Editing a nanobody against a filamentous hemagglutinin N-terminal domain

A surface of β-strands rich in nonpolar side chains poses a double problem: a binder has to shield those side chains from water while satisfying the backbone groups and charges among them. The site here, on a filamentous hemagglutinin N-terminal domain-containing protein from Arcobacteraceae, was such a surface.

Target sequence: MFFNHEYKNQFRILKGGLVSLVVASNLYGAPTGGTVVSGTATINQNGNTTNINQSSNKAIINWQDFSIKSNETVNFNQPNANSITLNRVIGNEKSIIDGALNANGQVWLVNSNGVLFGKNAKVNTAGI

Starting nanobody: QVQLVESGGGLVQAGDSLRLSCAASGRTFSTNAMGWFRQALGKEREFVAVILVPFDETYYTDSVKGRFTISRDNAKNTVYLQMNSLKPEDTAVYYCARTGRDPRLFFLTEEDFPYWGQGTQVTVSS

Here is the predicted structure of the unmutated complex.
């Protein structure tokens, strides 16, 4: 794979040393520490499901970590198919997407530590 | 149909500046990302910089932070890469890339960019 610029190469940021995170570290679990910094949205977590209910057309959400285990679901409920959520990971963990991510609009995830997709990932934007 | 044409490459000395341009033709989109990748001889292509249209957010690989600036001119449908304090390690073919129309998902990987230019050579001598 000499010319493959997978997300590993784009970010060069598959972080080791994650063991040093002490507090409620979510290495493989649901998104944590979400703060809406632009636009209007609410974040509710019940069991293995995280619901982001966005009422503005655009929103920016900062997260400490953003990962989805194979038995977890993250739903973005947006006003319409043209709506967009920019998710910025500000913590030190890579994002591992191994569960369900559902949206009815556009979902952007930026993580300088990298984004990896597990074999169980189910990414569905059929809400248009 | 989207076509991307890079220009502005050349041979310069360490410490010099260059400005790359990427002119996009075809339909304009309200939501997209455009960016720059580079490939040095014998190496894999790597991410350099990206600008996210609806948010005006920019992201850079660590080795160019503080030296390179990505910007765009919506009227000209053009993205620029201002490269300051150039180093021999910046020697590469620089490629412009763009996402498709209104990408439903974006994770800032090469797979998010279906459109690529032909590349422009930047050579930085010591």
């Amino acid at each position: 794979m000499f010319f493959n610029h997978e997300y590993k190469n784009q970010f060069r940021i598959l972080k080791g040393g994650l063991v040093s995170l002490v507090v409620a570290s979510n290495l493989y679990g649901a998104p944590t520490g979400g703060t809406v910094v632009s636009g209007t949205a609410t974040i509710n977590q019940n069991g293995n499901t995280t619901n982001i209910n966005q009422s503005s057309n655009k929103a920016i959400i900062n997260w400490q970590d953003f990962s989805i285990k194979s038995n977890e679901t993250v739903n973005f409920n947006q006003p319409n198919a043209n709506s967009i959520t920019l998710n910025r990971v500000i913590g030190n963990e890579k994002s591992i997407i191994d569960g369900a991510l559902n949206a009815n609009g556009q979902v952007w995830l930026v993580n300088s530590n990298g984004v990896l997709f597990g074999k169980n990932a189910k990414v569905n934007t059929a809400g248009i | 149909q989207v076509q991307l044409v890079e220009s502005g490459g050349g041979l310069v000395q360490a410490g010099d500046s260059l400005r790359l341009s990427c002119a996009a033709s075809g339909r304009t989109f309200s939501t997209n990302a455009m960016g720059w990748f580079r490939q040095a001889l014998g190496k894999e292509r790597e991410f350099v910089a990206v600008i996210l249209v609806p948010f005006d957010e920019t992201y850079y690989t660590d080795s160019v932070k503080g030296r390179f600036t990505i910007s765009r001119d919506n009227a000209k449908n053009t993205v620029y890469l201002q490269m300051n304090s150039l180093k021999p390690e910046d020697t590469a073919v620089y490629y412009c890339a763009r996402t498709g129309r209104d990408p439903r998902l974006f994770f800032l990987t090469e797979e998010d960019f279906p459109y690529w230019g032909q590349g422009t050579q930047v050579t930085v001598s010591s």

All structures and outcomes below were computed, and none came from an assay. Numbering is sequential along each chain, not an antibody scheme. Each variant was made from, and compared with, the best design so far, called the parent sequence.

At the start, all three binder CDRs touched target Trp108. CDR2 covered target Ile60, Ile84 and Leu86, while CDR3 paired with the backbone of target Val107 and Leu109.

The first variant was D102N/F107T/T109A, all in CDR3. Binder Asp102 had grazed target Gln106, binder Phe107 had rested on target Leu109, Val115 and Phe117, and binder Thr109 had no lasting contact. Predicted affinity was much higher, and this became the parent sequence. In a shifted pose, the new threonine kept target Val115 and Phe117, the asparagine brushed target Asn82 and Gln106, and the alanine stayed out of contact. A smaller residue at 107 may have let the loop settle, but this variant could not separate the edits.

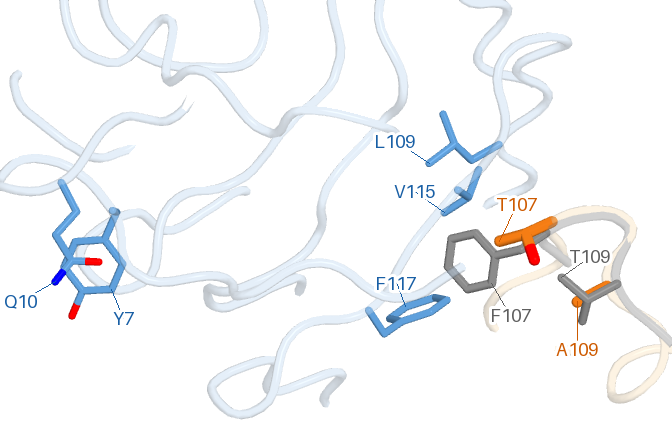
F107T/T109A with target Leu109, Val115 and Phe117; old side chains are gray, new ones orange and target residues blue. These views use one predicted model apiece and draw its polar contacts as dashes; only those that persist from model to model count as bonds in the text.

A33L/F55L/F106Y spanned the three loops. Binder Ala33 had skimmed target Trp108, binder Phe55 had covered target Lys58, Ile60, Ile84, Leu86 and Trp108, and binder Phe106 had touched that tryptophan while pairing with the target backbone. Predicted affinity came out much lower. Binder Leu33 reached the tryptophan, but Leu55 kept only target Lys58, and Tyr106 lost the backbone bond to target Val107. Losing the ring over the nonpolar patch probably contributed.

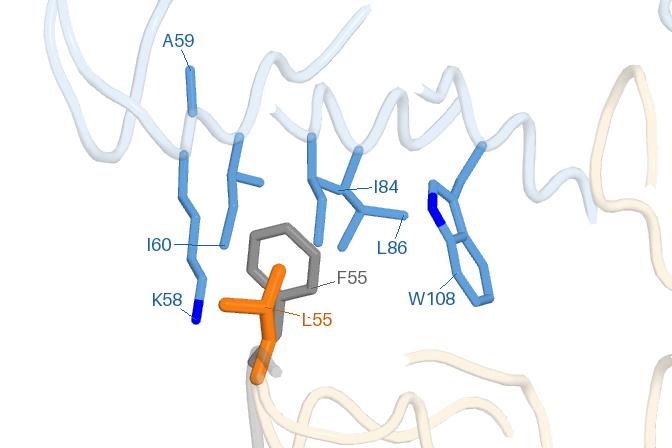
F55L with target Lys58, Ile60, Ile84 and Leu86.

F55V/E57R/T107F replaced that same ring, along with binder Glu57, which formed a salt bridge with target Arg88, and binder Thr107, which lay on target Val115 and Phe117. The result was much lower predicted affinity, with no reliable pose. One arginine facing another could have been repulsive, compounding the other changes.

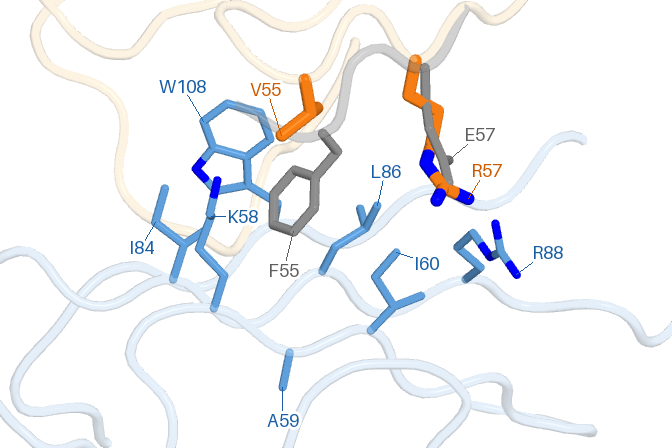
F55V/E57R laid onto the parent pose, with target Ile60, Leu86 and Arg88.

L105I altered the binder leucine lying against target Val107, Phe117 and Val123. Predicted affinity was essentially unchanged, so the leucine stayed. Isoleucine met the same partners, suggesting that this nonpolar patch accepted either branching pattern.

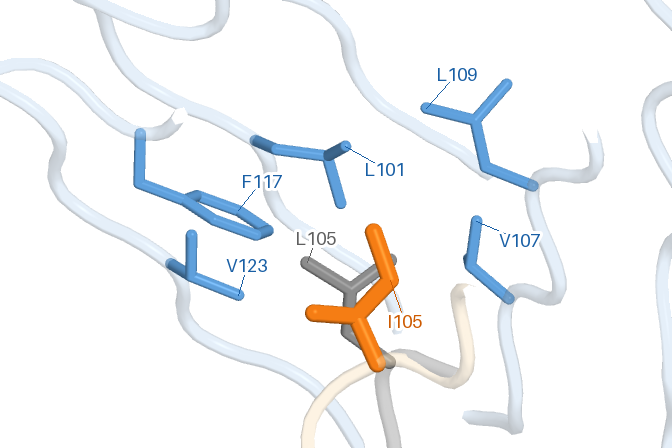
L105I with target Val107, Phe117 and Val123.

Next came L52I/P103T/R104S. Binder Leu52 had contacted target Leu86 and Trp108, binder Pro103 had brushed target Gln106 and Trp108, and binder Arg104 had shared a backbone hydrogen bond with target Val107. This variant had much lower predicted affinity. The pose moved, the isoleucine lost target Leu86, the threonine made no stable contact, and the serine met target Thr125 without the backbone bond. Disturbed strand pairing was one plausible cause.

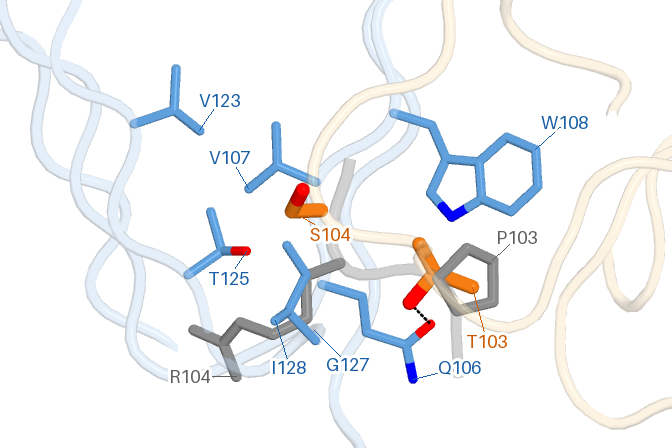
P103T/R104S with target Gln106, Val107, Trp108 and Thr125.

T107F alone restored the starting phenylalanine where binder Thr107 touched target Val115 and Phe117. Predicted affinity was much lower. The ring reached both residues, but binder Pro54 lost its backbone hydrogen bond to target Lys58 and its contact with target Trp108. The ring seemed to alter how the other loops sat, and the reversal supported F107T as a contributor to the earlier gain.

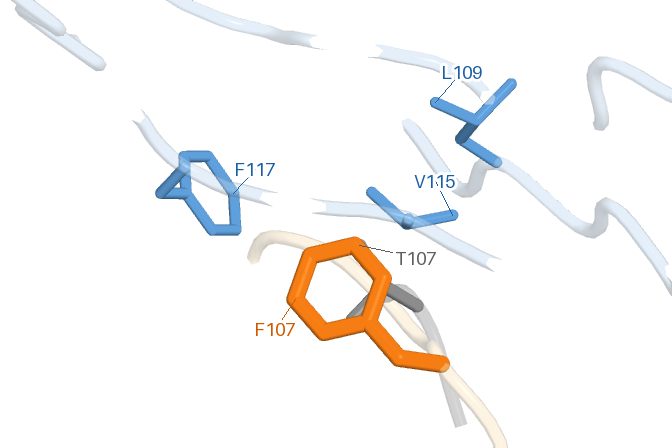
T107F with target Leu109, Val115 and Phe117.

N32P changed a CDR1 asparagine that had only grazed target Trp108. Predicted affinity was higher, and the edit joined the parent sequence. The proline lay against the tryptophan, although binder Thr31 lost contact with target Ile84. Its nonpolar ring likely suited the indole better than an amide did, and it may also have stiffened the loop.

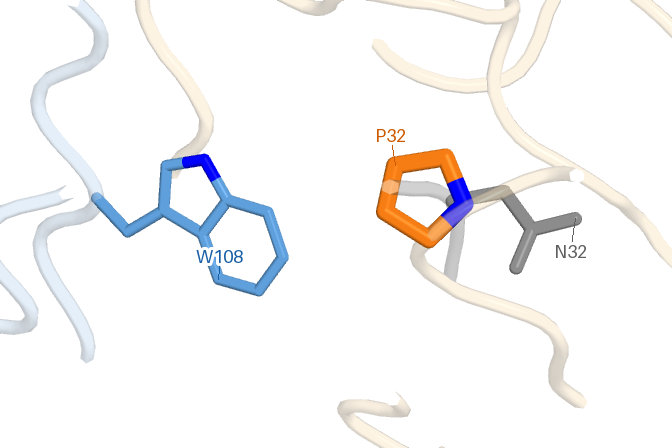
N32P with target Trp108.

L105I was tried on this parent sequence, where binder Leu105 touched target Leu101 as well as Val107, Phe117 and Val123. Predicted affinity held level, and the edit was not kept. The partners were again identical, consistent with a tolerant patch.

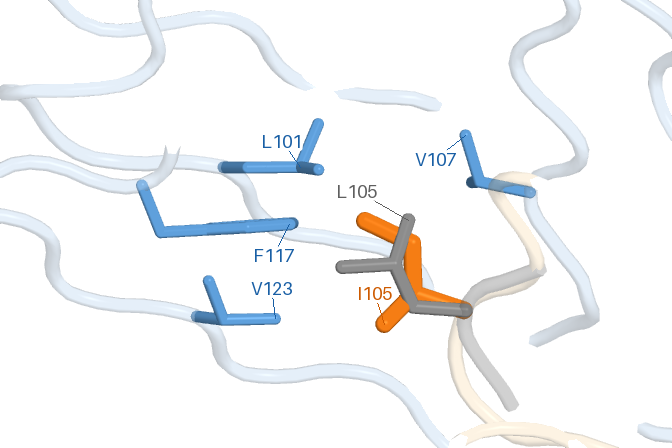
L105I with target Leu101, Val107, Phe117 and Val123.

L108V shortened a CDR3 leucine in marginal contact with target Val110. It gave higher predicted affinity and was carried forward. The pose shifted, but the valine's contact remained just as marginal, so the contacts did not explain the gain.

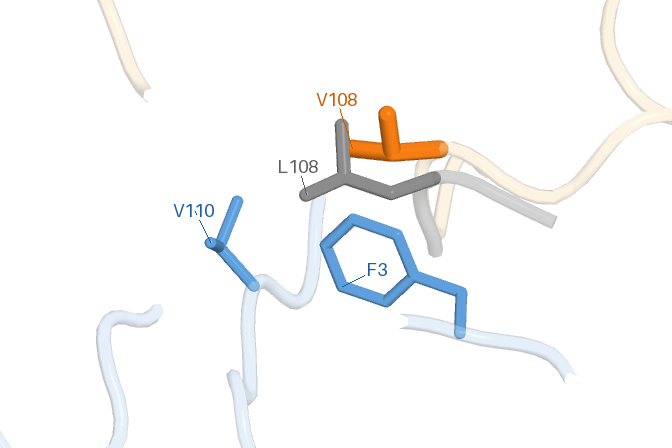
L108V with target Phe3 and Val110.

L52A/P54L/L105K followed. Binder Leu52 had lain on target Leu86 and Trp108, binder Pro54 had bonded to target Lys58 and touched target Ile84 and Trp108, and binder Leu105 had occupied its nonpolar patch. Predicted affinity was much lower, and the binder could not be placed with confidence. Lost CDR2 packing and a charge among nonpolar residues were both possible causes.

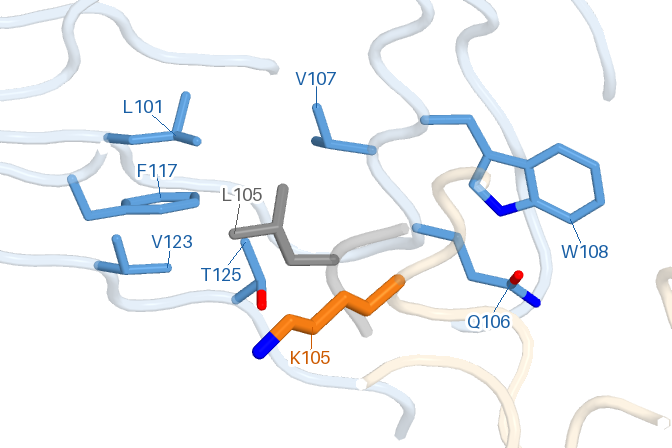
L105K laid onto the parent pose, with target Leu101, Val107, Phe117 and Val123.

T107W put an indole where the binder threonine had met target Val115 and Phe117. Lower predicted affinity followed. The tryptophan kept both partners and added target Leu109 in a shifted pose. As with phenylalanine, a large ring here may have compromised the overall fit despite its local contacts.

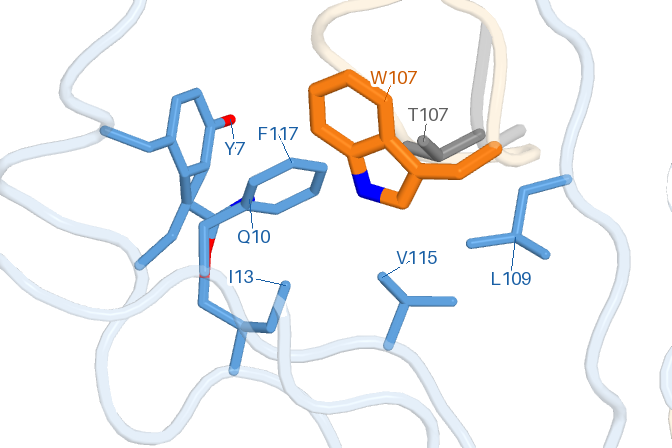
T107W with target Leu109, Val115 and Phe117, the old binder laid onto the new pose.

P103K/F106M/V108T lay within CDR3. Binder Pro103 and Phe106 had both touched target Trp108, the latter also pairing with the target backbone, and binder Val108 had skimmed target Val110. Predicted affinity proved much lower. The methionine kept the phenylalanine's contacts, and the threonine added hydrogen bonds to the backbone of target Leu109 and Asn111. However, the pose moved, the lysine left the tryptophan, and binder Asn102 lost its hydrogen bond to target Gln106. The new bonds apparently did not compensate.

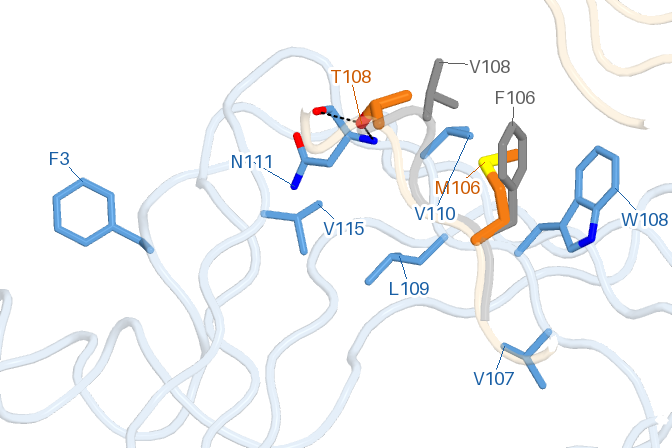
F106M/V108T with target Trp108, Leu109, Val110 and Asn111.

P54I/F55V/R104K replaced both CDR2 rings over target Ile84 and Trp108, plus binder Arg104, which had bonded to the backbone of target Val107 and Thr125. Predicted affinity was much lower, and no dependable pose emerged. The β-branched residues may have reshaped CDR2, and lysine may not have reproduced the arginine's hydrogen bonding.

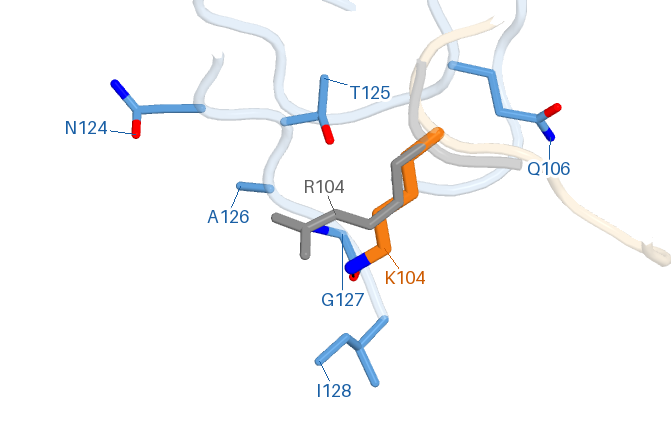
R104K with target Gln106, Asn124 and Thr125.

In L52E/L105F/T107K, the edits fell on binder Leu52, against target Leu86 and Trp108, and on binder Leu105 and Thr107, both against target Phe117 and its neighbors. Predicted affinity was much lower here too. Without a trustworthy pose, the cost of burying new charges on a nonpolar surface was only a likely explanation.

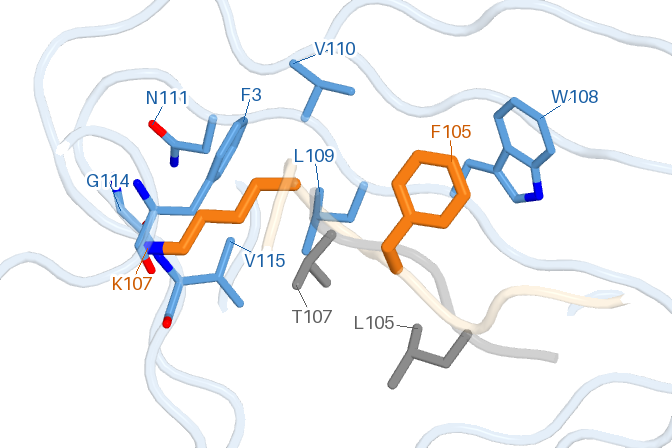
L105F/T107K laid onto the parent pose, with target Trp108, Leu109 and Val115.

P32F/F55Q/N102S changed binder Pro32 and Phe55, both on target Trp108, and binder Asn102, bonded to target Gln106. The variant returned much lower predicted affinity and an uncertain pose. Polar glutamine probably suited the nonpolar patch under CDR2 poorly, though its effect was not isolated.

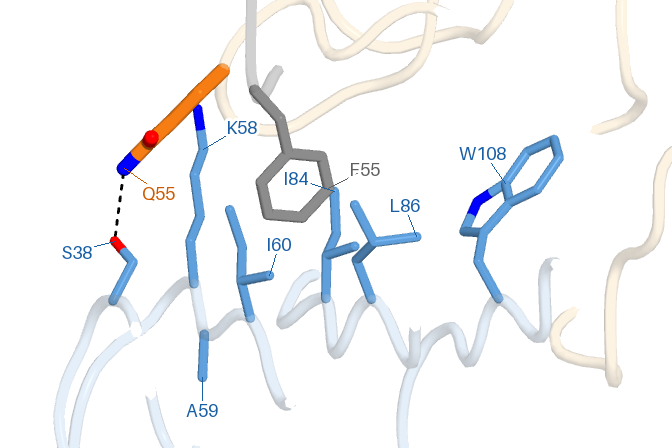
F55Q with target Ile60, Ile84, Leu86 and Trp108.

L105V trimmed the binder leucine touching target Leu101, Val107, Phe117 and Val123. Predicted affinity hardly moved, and the parent sequence stood. The valine kept only target Leu101, while binder Asn102 gained a hydrogen bond to target Asn82. Either that bond compensated or filling the patch mattered little.

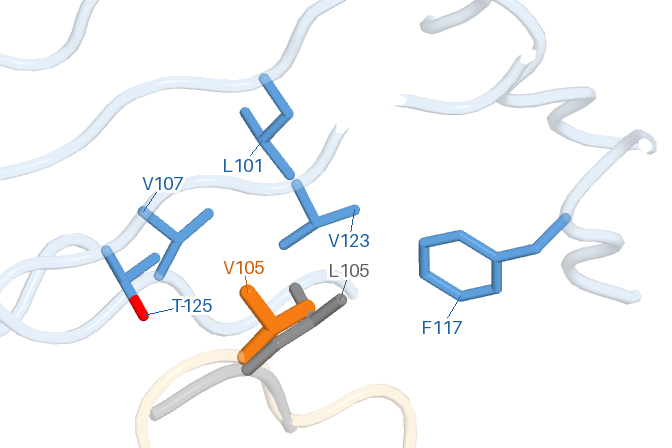
L105V with target Leu101, Val107, Phe117 and Val123.

T31S removed a methyl group from binder Thr31, which by then had no lasting target contact. Predicted affinity was about the same, and the edit was dropped. Although the pose shifted, the serine also stayed clear of the target, which probably explained the indifference.

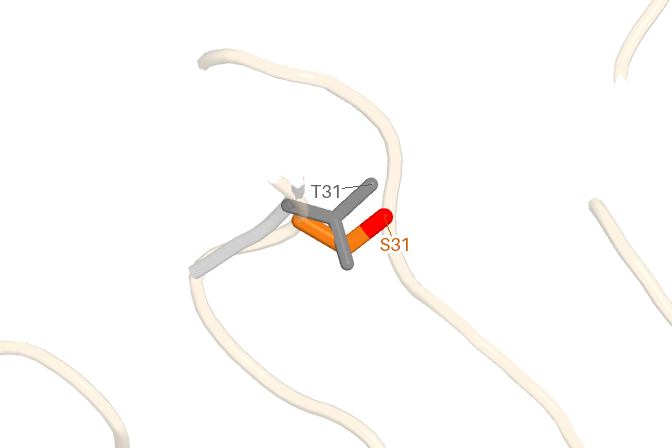
T31S, with no target residue near enough to draw.

P32Y/L105F/V108L enlarged binder Pro32 on target Trp108, binder Leu105 in its nonpolar patch, and binder Val108 beside target Val110. Predicted affinity was lower. In a shifted pose, the phenylalanine added target Leu109 and the leucine pressed on target Val110, but the tyrosine only grazed the tryptophan and binder Thr107 lost target Phe117. Giving up the favorable Pro32 and Val108 could have accounted for the decline.

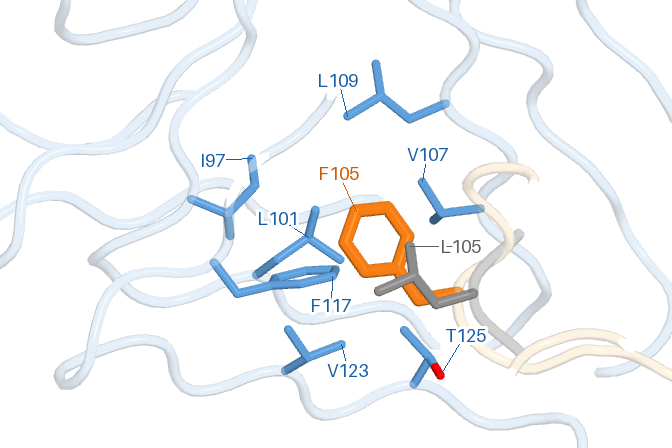
L105F with target Leu101, Val107, Leu109, Phe117 and Val123.

The best design overall carried N32P/D102N/F107T/L108V/T109A. It had a confidently modelled interface and much higher predicted affinity than the start.

Final sequence: QVQLVESGGGLVQAGDSLRLSCAASGRTFSTPAMGWFRQALGKEREFVAVILVPFDETYYTDSVKGRFTISRDNAKNTVYLQMNSLKPEDTAVYYCARTGRNPRLFTVAEEDFPYWGQGTQVTVSS

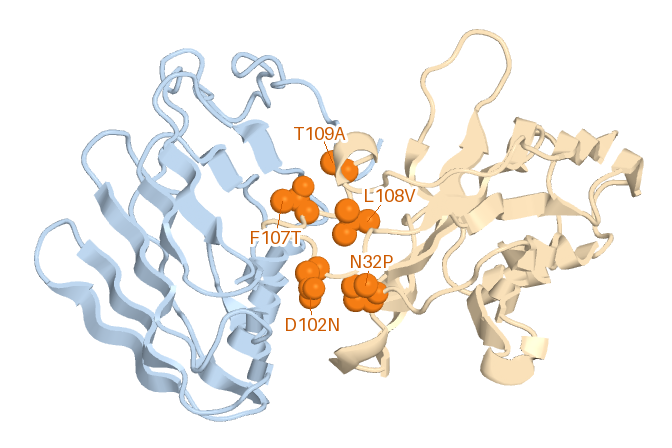
The final complex, with the target pale blue, the binder pale orange and side chains that differ from the start as orange spheres.

The predictions favored a binder that surrounded target Trp108 with nonpolar side chains, supplied by its Pro32, Leu52, Pro54, Phe55, Pro103 and Phe106, with Phe55 also spanning target Ile60, Ile84 and Leu86. Binder Arg104 and Phe106 paired with the target backbone, binder Glu57 met target Arg88, and binder Asn102 bonded to target Gln106. Apart from Pro32, these were edited only in combination, so their individual importance remained uncertain.

Single edits favored proline at binder position 32, threonine over large aromatics at 107 and valine over leucine at 108, while 105 accepted leucine, isoleucine or valine. The predictions went against variants that replaced Phe55, put charges on the nonpolar surface or weakened the backbone pairing, and extra contacts alone did not ensure higher predicted affinity.